Substitutions in a nanobody designed against a sulfur carrier protein

The starting design is a nanobody (VHH) of 124 residues, modelled against a strand, the end of a helix and the adjoining loops of a sulfur carrier protein. All structures and outcomes here are computed, and none has been confirmed by experiment.

Target sequence: MSTISVNGKNLQTTHQTVQLVINELGLSQGRYAVEVDGELTPKSELAQLRIVEGMNIEVVQAVGGG

Starting design: QVQLVESGGGLVQPGGSLRLSCAASGFTFSKDAMNWVRQPPGKGLEWVSGILGSGGVITYADSVEGRFTIIRDNDKKMVYLQMTSLKTEDTAVYYCAREGNAFRFGTGGGLEVEGQGTQVTVSS

Predicted structure:
Amino acid sequence: MSTISVNGKNLQTTHQTVQLVINELGLSQGRYAVEVDGELTPKSELAQLRIVEGMNIEVVQAVGGG
Amino acid sequence: QVQLVESGGGLVQPGGSLRLSCAASGFTFSKDAMNWVRQPPGKGLEWVSGILGSGGVITYADSVEGRFTIIRDNDKKMVYLQMTSLKTEDTAVYYCAREGNAFRFGTGGGLEVEGQGTQVTVSS
């Protein structure tokens, strides 16, 4: 189990990848962008990007615009 | 009908432990985030901890992180709060609450309190 931050909130997760975390949080609907530890991360890489202790994830969703 | 029944509260010394239980019925339990919230004497509701439907994502309020553990059992439709290292400021009525929208997870805002709660009193 890893402790990470998503959109400024600490959470603990057993999910192995960033994609799984953001999917369960409901943050992967529609158009969105993801930064991991301050670096923009392509959505195609999220399923392969392993969760590590202390990882900081920011998800920005395009509300209303798509 | 949605029902949430809290139990397991009691009187405990500082440094002590309690395990709270929440029995749920009347909704698709495995899809909803479940939360513990508490109401200290004379105050409003304070969010404590949340767990998403799979159990794969867990959050805690800063004031309880490292001391409390939230657990869910989707087969039994139960949520638990294992509390350790209890402090007098943990004294409150504890409620479980459901939320179907995971993106509000960990905020406490908009949660429905449906049960009677269970009293936890931490006193020397």
């Amino acid at each position: 189990m890893s402790t990470i931050s998503v959109n400024g909130k600490n959470l603990q997760t057993t999910h192995q990848t960033v994609q799984l975390v953001i999917n369960e949080l409901g943050l992967s609907q529609g158009r969105y962008a993801v930064e991991v530890d301050g670096e923009l991360t392509p959505k195609s890489e999220l399923a392969q990007l392993r969760i590590v202790e202390g990882m900081n994830i920011e998800v920005v969703q395009a509300v209303g615009g798509g | 009908q949605v029902q949430l029944v809290e139990s397991g509260g009691g009187l405990v010394q500082p440094g002590g432990s309690l395990r709270l239980s929440c029995a749920a019925s009347g909704f698709t339990f495995s899809k909803d985030a479940m939360n513990w919230v508490r109401q200290p004497p004379g105050k409003g509701l304070e969010w404590v901890s949340g767990i998403l439907g799979s159990g794969g994502v867990i959050t805690y309020a800063d004031s309880v992180e490292g001391r409390f553990t939230i657990i869910r059992d989707n087969d039994k439709k139960m949520v638990y709060l294992q509390m350790t290292s209890l402090k007098t400021e943990d004294t409150a009525v504890y409620y479980c609450a459901r939320e179907g929208n995971a993106f509000r997870f960990g905020t406490g805002g908009g949660l429905e309190v449906e049960g009677q709660g269970t009293q936890v009193t931490v006193s020397s």

Residues are numbered sequentially along each chain, not by an antibody scheme. The binder's second hypervariable loop, CDR2, and the residues after it lie along the target's strand. Binder Ile58 and Gly56 make backbone-to-backbone hydrogen bonds with target Gln12 and Thr14, respectively. Binder Val57 and Thr59 rest against target Leu11, and binder Tyr60 against target Gln12. At the helix, binder Leu52 covers target Glu24 and Leu25, while binder Ser54 hydrogen bonds to that glutamate. From CDR3, binder Ala102 and Phe105 meet target Leu25, and binder Phe103 meets target Leu27.

Trial 1 changes binder leucine 52 to asparagine. The leucine lies against target Glu24 and Leu25. With this substitution, the complex is predicted to form less readily than with the starting design, which remains the running best. The variant cannot be placed reliably on the target, so its contacts are unknown. A polar amide is probably a poor replacement for hydrocarbon beside a target leucine.

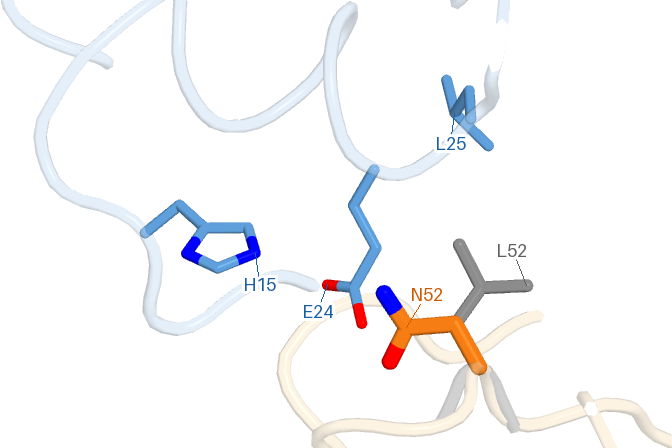
Leucine 52 to asparagine, overlaid on the earlier pose, with the old side chain gray, the new one orange, and target His15, Glu24 and Leu25 blue. Dashes in these pictures mark polar contacts in a single prediction; a bond that most other predictions lack is treated as absent in the text.

Trial 2 changes binder glycine 56 to serine. The glycine's backbone hydrogen bonds to target Thr13 and Thr14. The predicted effect is a looser hold on the target. No dependable binding geometry emerges, but one possibility is that a hydroxyl here gives up contact with water for too little in return.

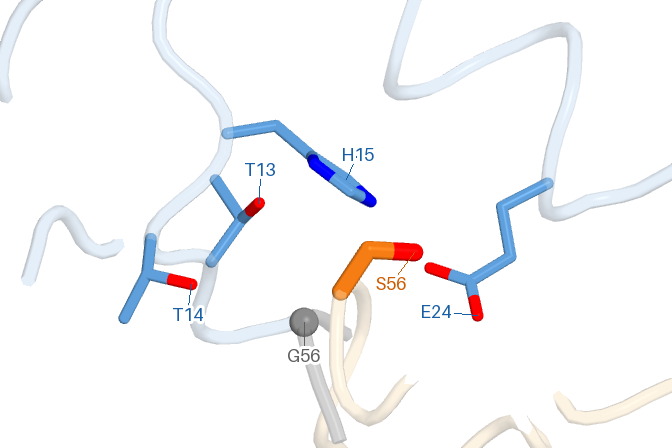
Glycine 56 to serine, overlaid on the earlier pose, with target Thr13, Thr14, His15 and Glu24.

Trial 3 changes binder valine 57, which touches target Leu11, to tryptophan. Swapping in tryptophan is expected to leave the nanobody a weaker binder. Its position on the target becomes uncertain. The bulky indole may not fit between two binder residues whose backbones bond to the target.

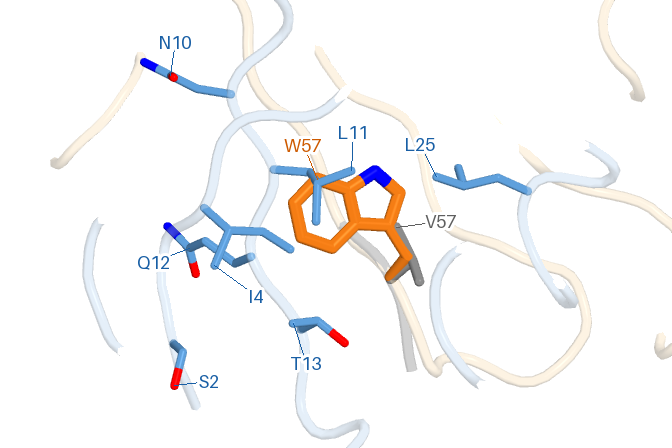
Valine 57 to tryptophan, overlaid on the earlier pose, with target residues including Leu11, Thr13 and Leu25.

Trial 4 changes binder valine 57 to histidine, offering target Leu11 a polar ring in place of a compact hydrocarbon. In silico, this should lower affinity. Again there is no trustworthy placement to inspect, and either size or polarity could be responsible.

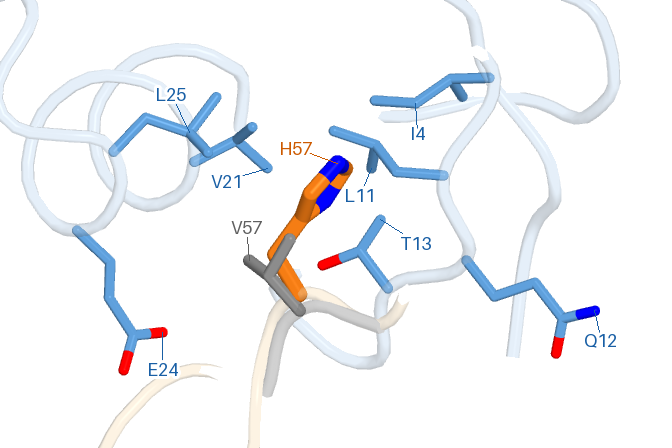
Valine 57 to histidine, overlaid on the earlier pose, with target residues including Leu11, Thr13 and Glu24.

Trial 5 changes binder valine 57 to phenylalanine, keeping the neighbor of target Leu11 nonpolar. The binder shows a predicted loss in affinity relative to the running best, still the starting design. Its placement is also unresolved. Since rings of differing polarity all fall short, size or shape is the likelier difficulty.

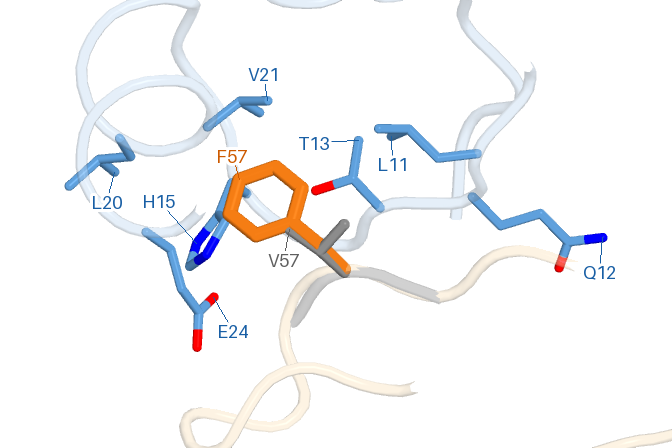
Valine 57 to phenylalanine, overlaid on the earlier pose, with target residues including Leu11, His15 and Val21.

Trial 6 changes binder glycine 56 to alanine. Glycine has only its backbone with which to meet target Thr13 and Thr14. With alanine in place, the target is predicted to be engaged far better, and this variant becomes the running best. The backbone bonds persist, and the alanine now rests against target His15. Its methyl group plausibly buries a little more surface while restricting a flexible backbone, so that less freedom is lost on binding.

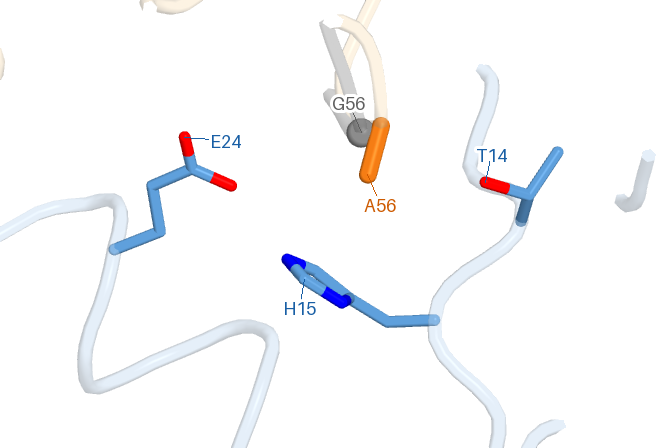
Glycine 56 to alanine, with target Thr14, His15 and Glu24.

Trial 7 changes binder phenylalanine 103, which leans on target Leu27, to leucine. The complex is predicted to form more readily, and Leu103 joins Ala56 in the running best. The leucine only grazes target Lys9, Leu25, Gly26 and Leu27. Such light contacts do not explain the gain, though a smaller nonpolar side chain may let CDR3 settle more comfortably.

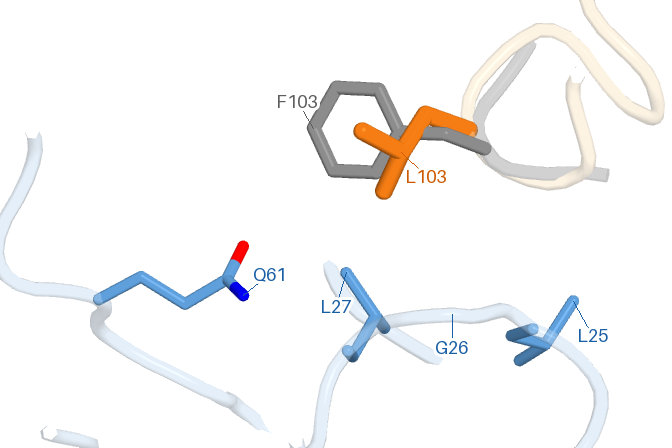
Phenylalanine 103 to leucine, with target Leu25, Gly26, Leu27 and Gln61.

Trial 8 changes binder alanine 56 to leucine. The alanine touches target His15 and bonds through its backbone to target Thr13 and Thr14. The modelled hold on the target is looser, so alanine stays. Leucine keeps all of these contacts, which leaves the loss unexplained by them. The site may accommodate a methyl group more easily than a longer, branched chain.

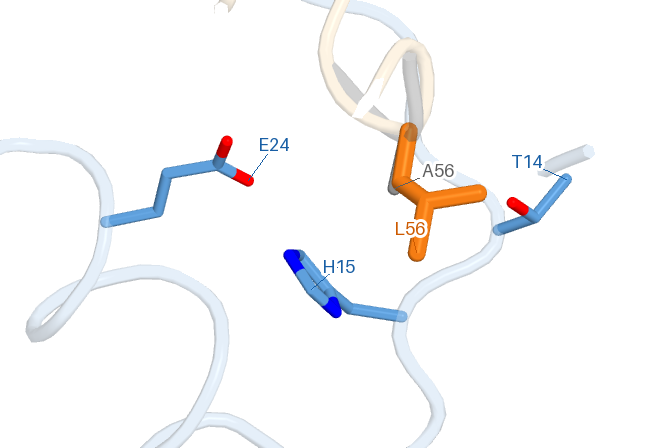
Alanine 56 to leucine, with target Thr14, His15 and Glu24.

Trial 9 changes binder threonine 59, which sits against target Leu11, to asparagine. The swap is predicted to make a far weaker binder and is dropped. Asparagine loses the Leu11 contact and instead hydrogen bonds to the backbone of target Asn10. Threonine has a methyl group to offer a leucine, and the new bond, which must compete with water, probably cannot repay the loss of that nonpolar contact.

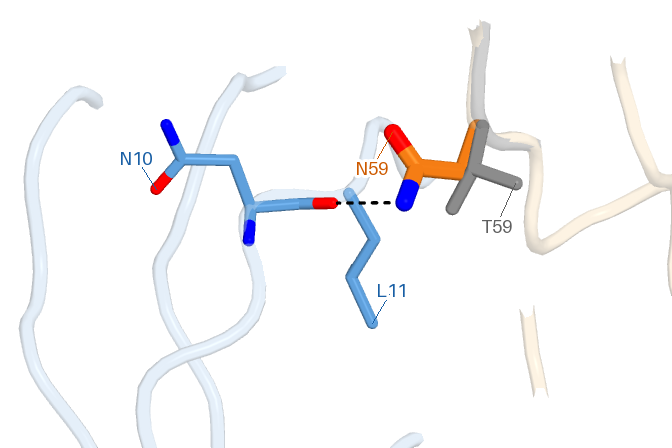
Threonine 59 to asparagine, with target Asn10 and Leu11.

Trial 10 changes binder leucine 103 to isoleucine. The leucine brushes target Lys9 and Leu25 through Leu27. By computation, this should lower affinity, and leucine is retained. Isoleucine skims only target Leu25, which gains a contact with binder Phe105 and loses the one with binder Ala102. Because the two side chains are isomers, the likely cause is shape: branching next to the backbone may shift the loop.

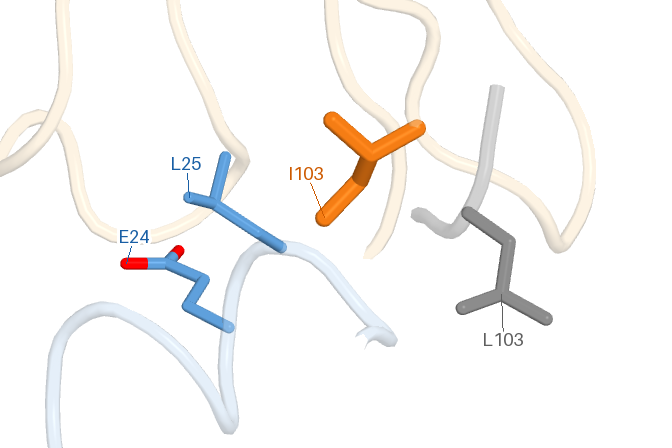
Leucine 103 to isoleucine, with the earlier binder overlaid on the new pose near target Glu24 and Leu25.

Trial 11 changes binder leucine 103 to glycine, removing the side chain that brushes those same target residues. A loss in affinity is expected relative to the running best. Glycine makes no consistent contact, and binder Ala102 again leaves target Leu25. This suggests that the leucine helps position its neighbor, even though its own contacts are light.

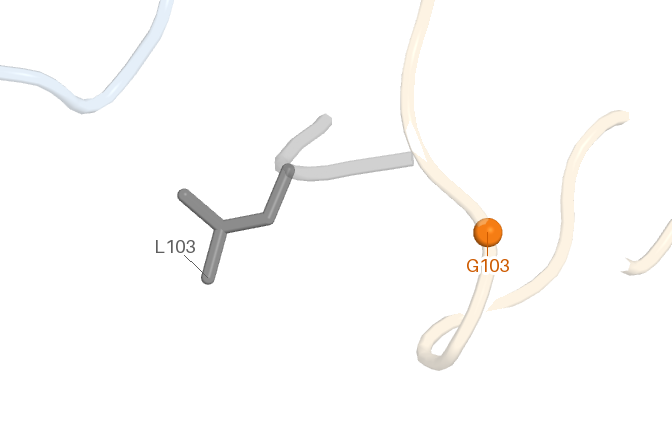
Leucine 103 to glycine, with the earlier binder overlaid on the new pose and no target residue near enough to draw.

Trial 12 changes binder leucine 52, which spans target Glu24 and Leu25, to alanine. With alanine there, modelled engagement is worse than with the running best. Alanine reaches only Glu24. Elsewhere, binder Ala102 loses target Leu25, binder Val57 gains target Glu24, and binder Phe105 gains target Lys9 and Leu25. The interface seems to rearrange around the gap without replacing what leucine supplies.

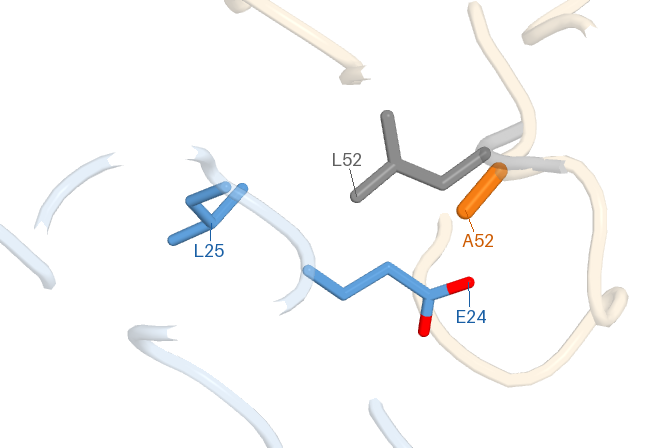
Leucine 52 to alanine, with target Glu24 and Leu25.

Trial 13 changes binder alanine 102, a neighbor of target Leu25, to proline. The complex is expected to form more readily, so Pro102 is carried forward with Ala56 and Leu103. Proline keeps the Leu25 contact, and binder Phe105 now lies against target Leu11. The proline ring restricts backbone rotation and may hold CDR3 in a shape that suits these target leucines.

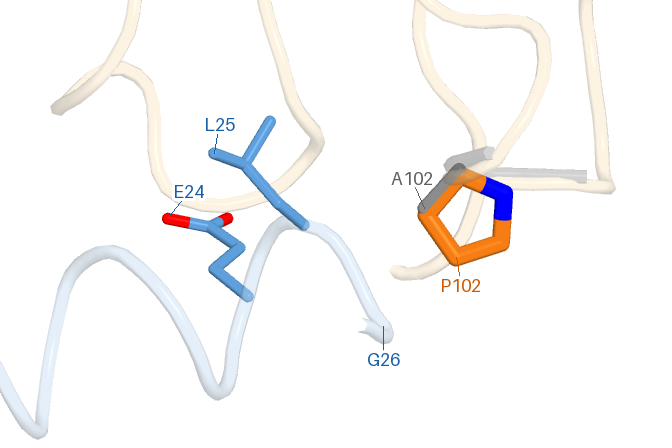
Alanine 102 to proline, with target Glu24, Leu25 and Gly26.

Trial 14 changes binder serine 54 to glycine. The serine hydrogen bonds to target Glu24 through both backbone and side chain. The predicted hold is far looser, and serine stays. Glycine keeps only the backbone bond, and binder Phe105 loses target Leu11. A hydroxyl is a good donor to a carboxylate, so its removal probably accounts for much of the loss, perhaps along with added loop flexibility.

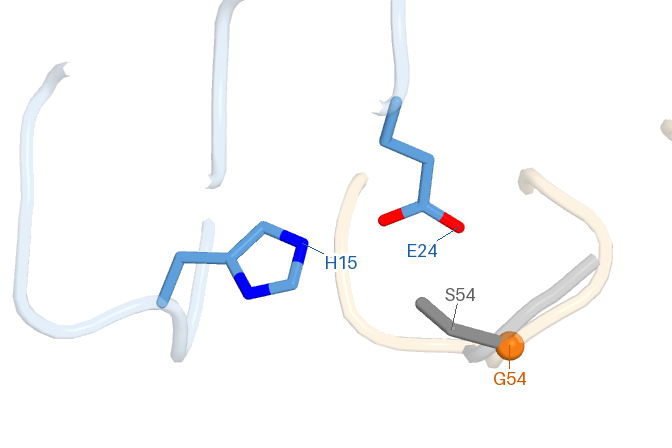
Serine 54 to glycine, with target His15 and Glu24.

Trial 15 changes binder serine 54 to histidine, replacing the partner of target Glu24 with a larger side chain that can also hydrogen bond. This swap leaves a far weaker binder in the prediction. Histidine finds no stable contact, and even the backbone bond disappears. Binder Leu103 gains target Leu27, while binder Phe105 loses target Leu11. The glutamate apparently needs a donor short enough to let the backbone approach too.

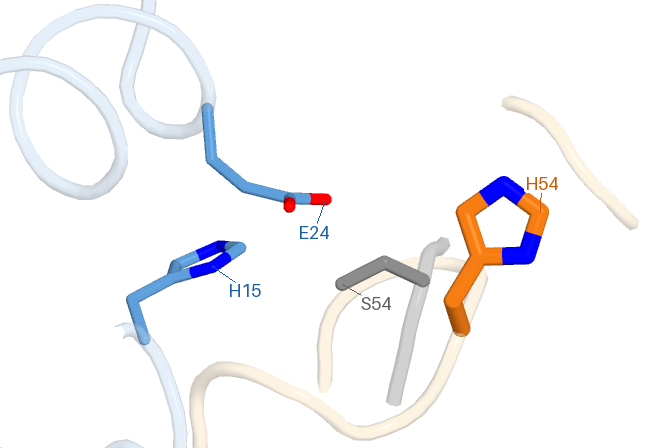
Serine 54 to histidine, with target His15 and Glu24.

Trial 16 changes binder proline 102, which rests on target Leu25, to threonine. In silico, affinity should fall sharply, so proline is kept. Threonine has no lasting contact with the target, and binder Leu103 comes away from target Gly26. Both alanine and proline reach Leu25 from here, so a more polar, branched residue may suit that surface poorly, besides lacking proline's rigidity.

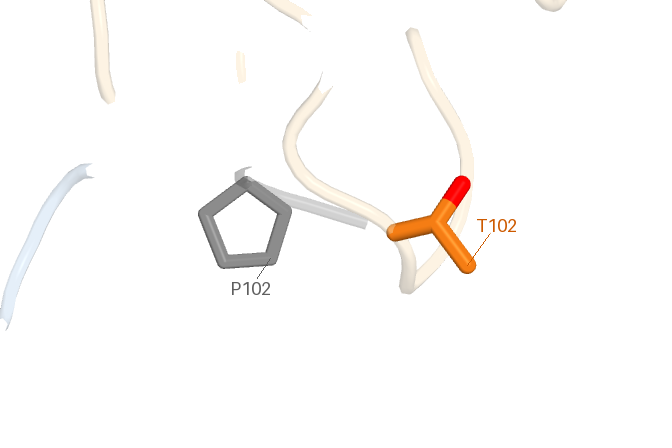
Proline 102 to threonine, with the earlier binder overlaid on the new pose and no target residue near enough to draw.

Trial 17 changes binder valine 57 to leucine, lengthening the side chain that meets target Leu11. The binder shows a computed loss in affinity relative to the running best. Leucine reaches target Leu11, Thr13, His15, Val21, Glu24 and Leu25, but binder Leu52 loses its contact with target Leu25. Touching more residues need not mean fitting better: the longer chain may crowd out a useful neighbor.

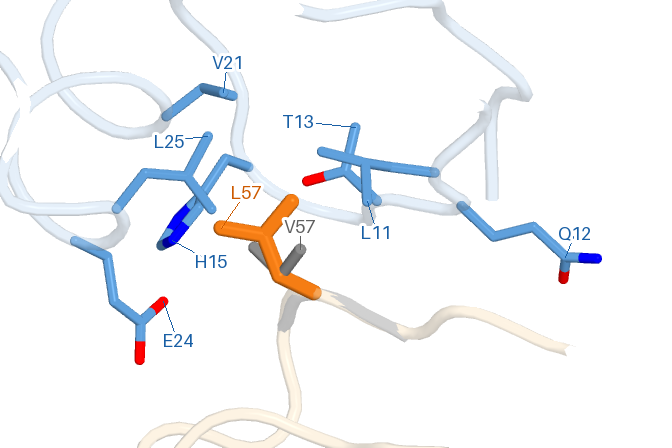
Valine 57 to leucine, with target residues including Leu11, Val21, Glu24 and Leu25.

Trial 18 changes binder alanine 56 to serine, adding a hydroxyl to the methyl beside target His15. With serine in place, the target is predicted to be engaged less well than by the running best. Serine preserves the backbone bonds and the His15 contact, and adds a hydrogen bond to target Thr14. Stripping water from the hydroxyl may cost more than this bond returns, which would also fit trial 2.

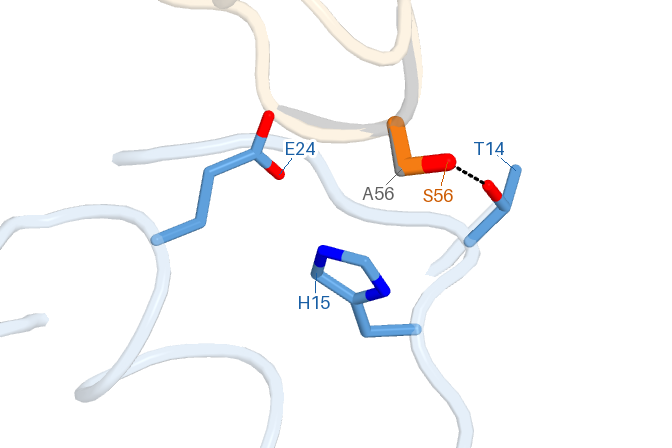
Alanine 56 to serine, with target Thr14, His15 and Glu24.

Trial 19 changes binder alanine 56 to glycine, removing the methyl that touches target His15. The complex is predicted to form less readily, and alanine remains. The backbone bonds to target Thr13 and Thr14 survive, but the His15 contact is gone. As in trial 6, the methyl appears to contribute through contact, backbone restraint or both.

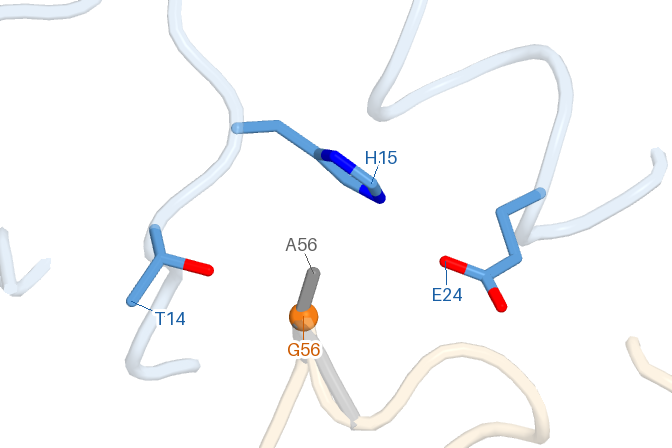
Alanine 56 to glycine, with target Thr14, His15 and Glu24.

The best design overall is the variant from trial 13, which carries glycine 56 to alanine, alanine 102 to proline and phenylalanine 103 to leucine. It ranks far above the starting design in predicted binding, and its interface is modelled with confidence.

Final design: QVQLVESGGGLVQPGGSLRLSCAASGFTFSKDAMNWVRQPPGKGLEWVSGILGSGAVITYADSVEGRFTIIRDNDKKMVYLQMTSLKTEDTAVYYCAREGNPLRFGTGGGLEVEGQGTQVTVSS

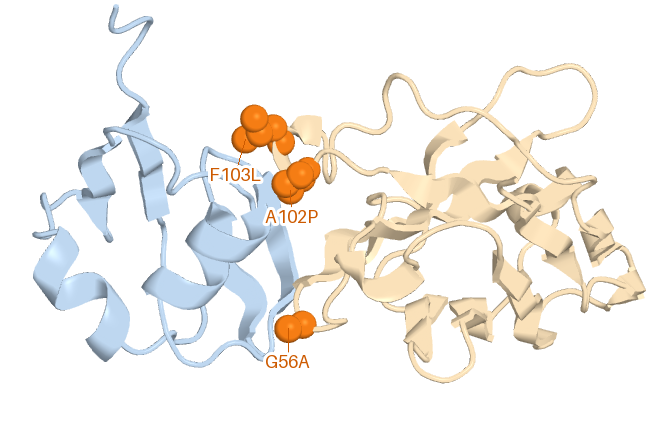
The whole final complex, with the target pale blue, the binder pale orange and the side chains that differ from the start as orange spheres.

The predictions favor a binder that pairs its backbone with target Gln12 and Thr14 and surrounds that pairing with closely sized side chains. Binder position 54 does best with serine, whose hydroxyl and backbone both bond to target Glu24, and position 56 with alanine against target His15. Valine at 57 and threonine at 59 cover target Leu11, while leucine at 52 spans target Glu24 and Leu25. In CDR3, the favored residues are proline at 102 against target Leu25 and leucine at 103 beside target Gly26. Binder Ile58 and Tyr60 meet target Gln12, and binder Phe105 meets target Leu11, but alternatives to them are untested.

The predictions weigh most heavily against losing the hydroxyl at binder position 54 or trading the nonpolar contacts at 59 and 102 for more polar groups. They also disfavor side chains larger than valine at 57, smaller or polar ones at 52, glycine, serine or leucine at 56, and phenylalanine, isoleucine or glycine at 103. On this target, they favor a snug fit of modest side chains over added bulk or an extra hydrogen bond.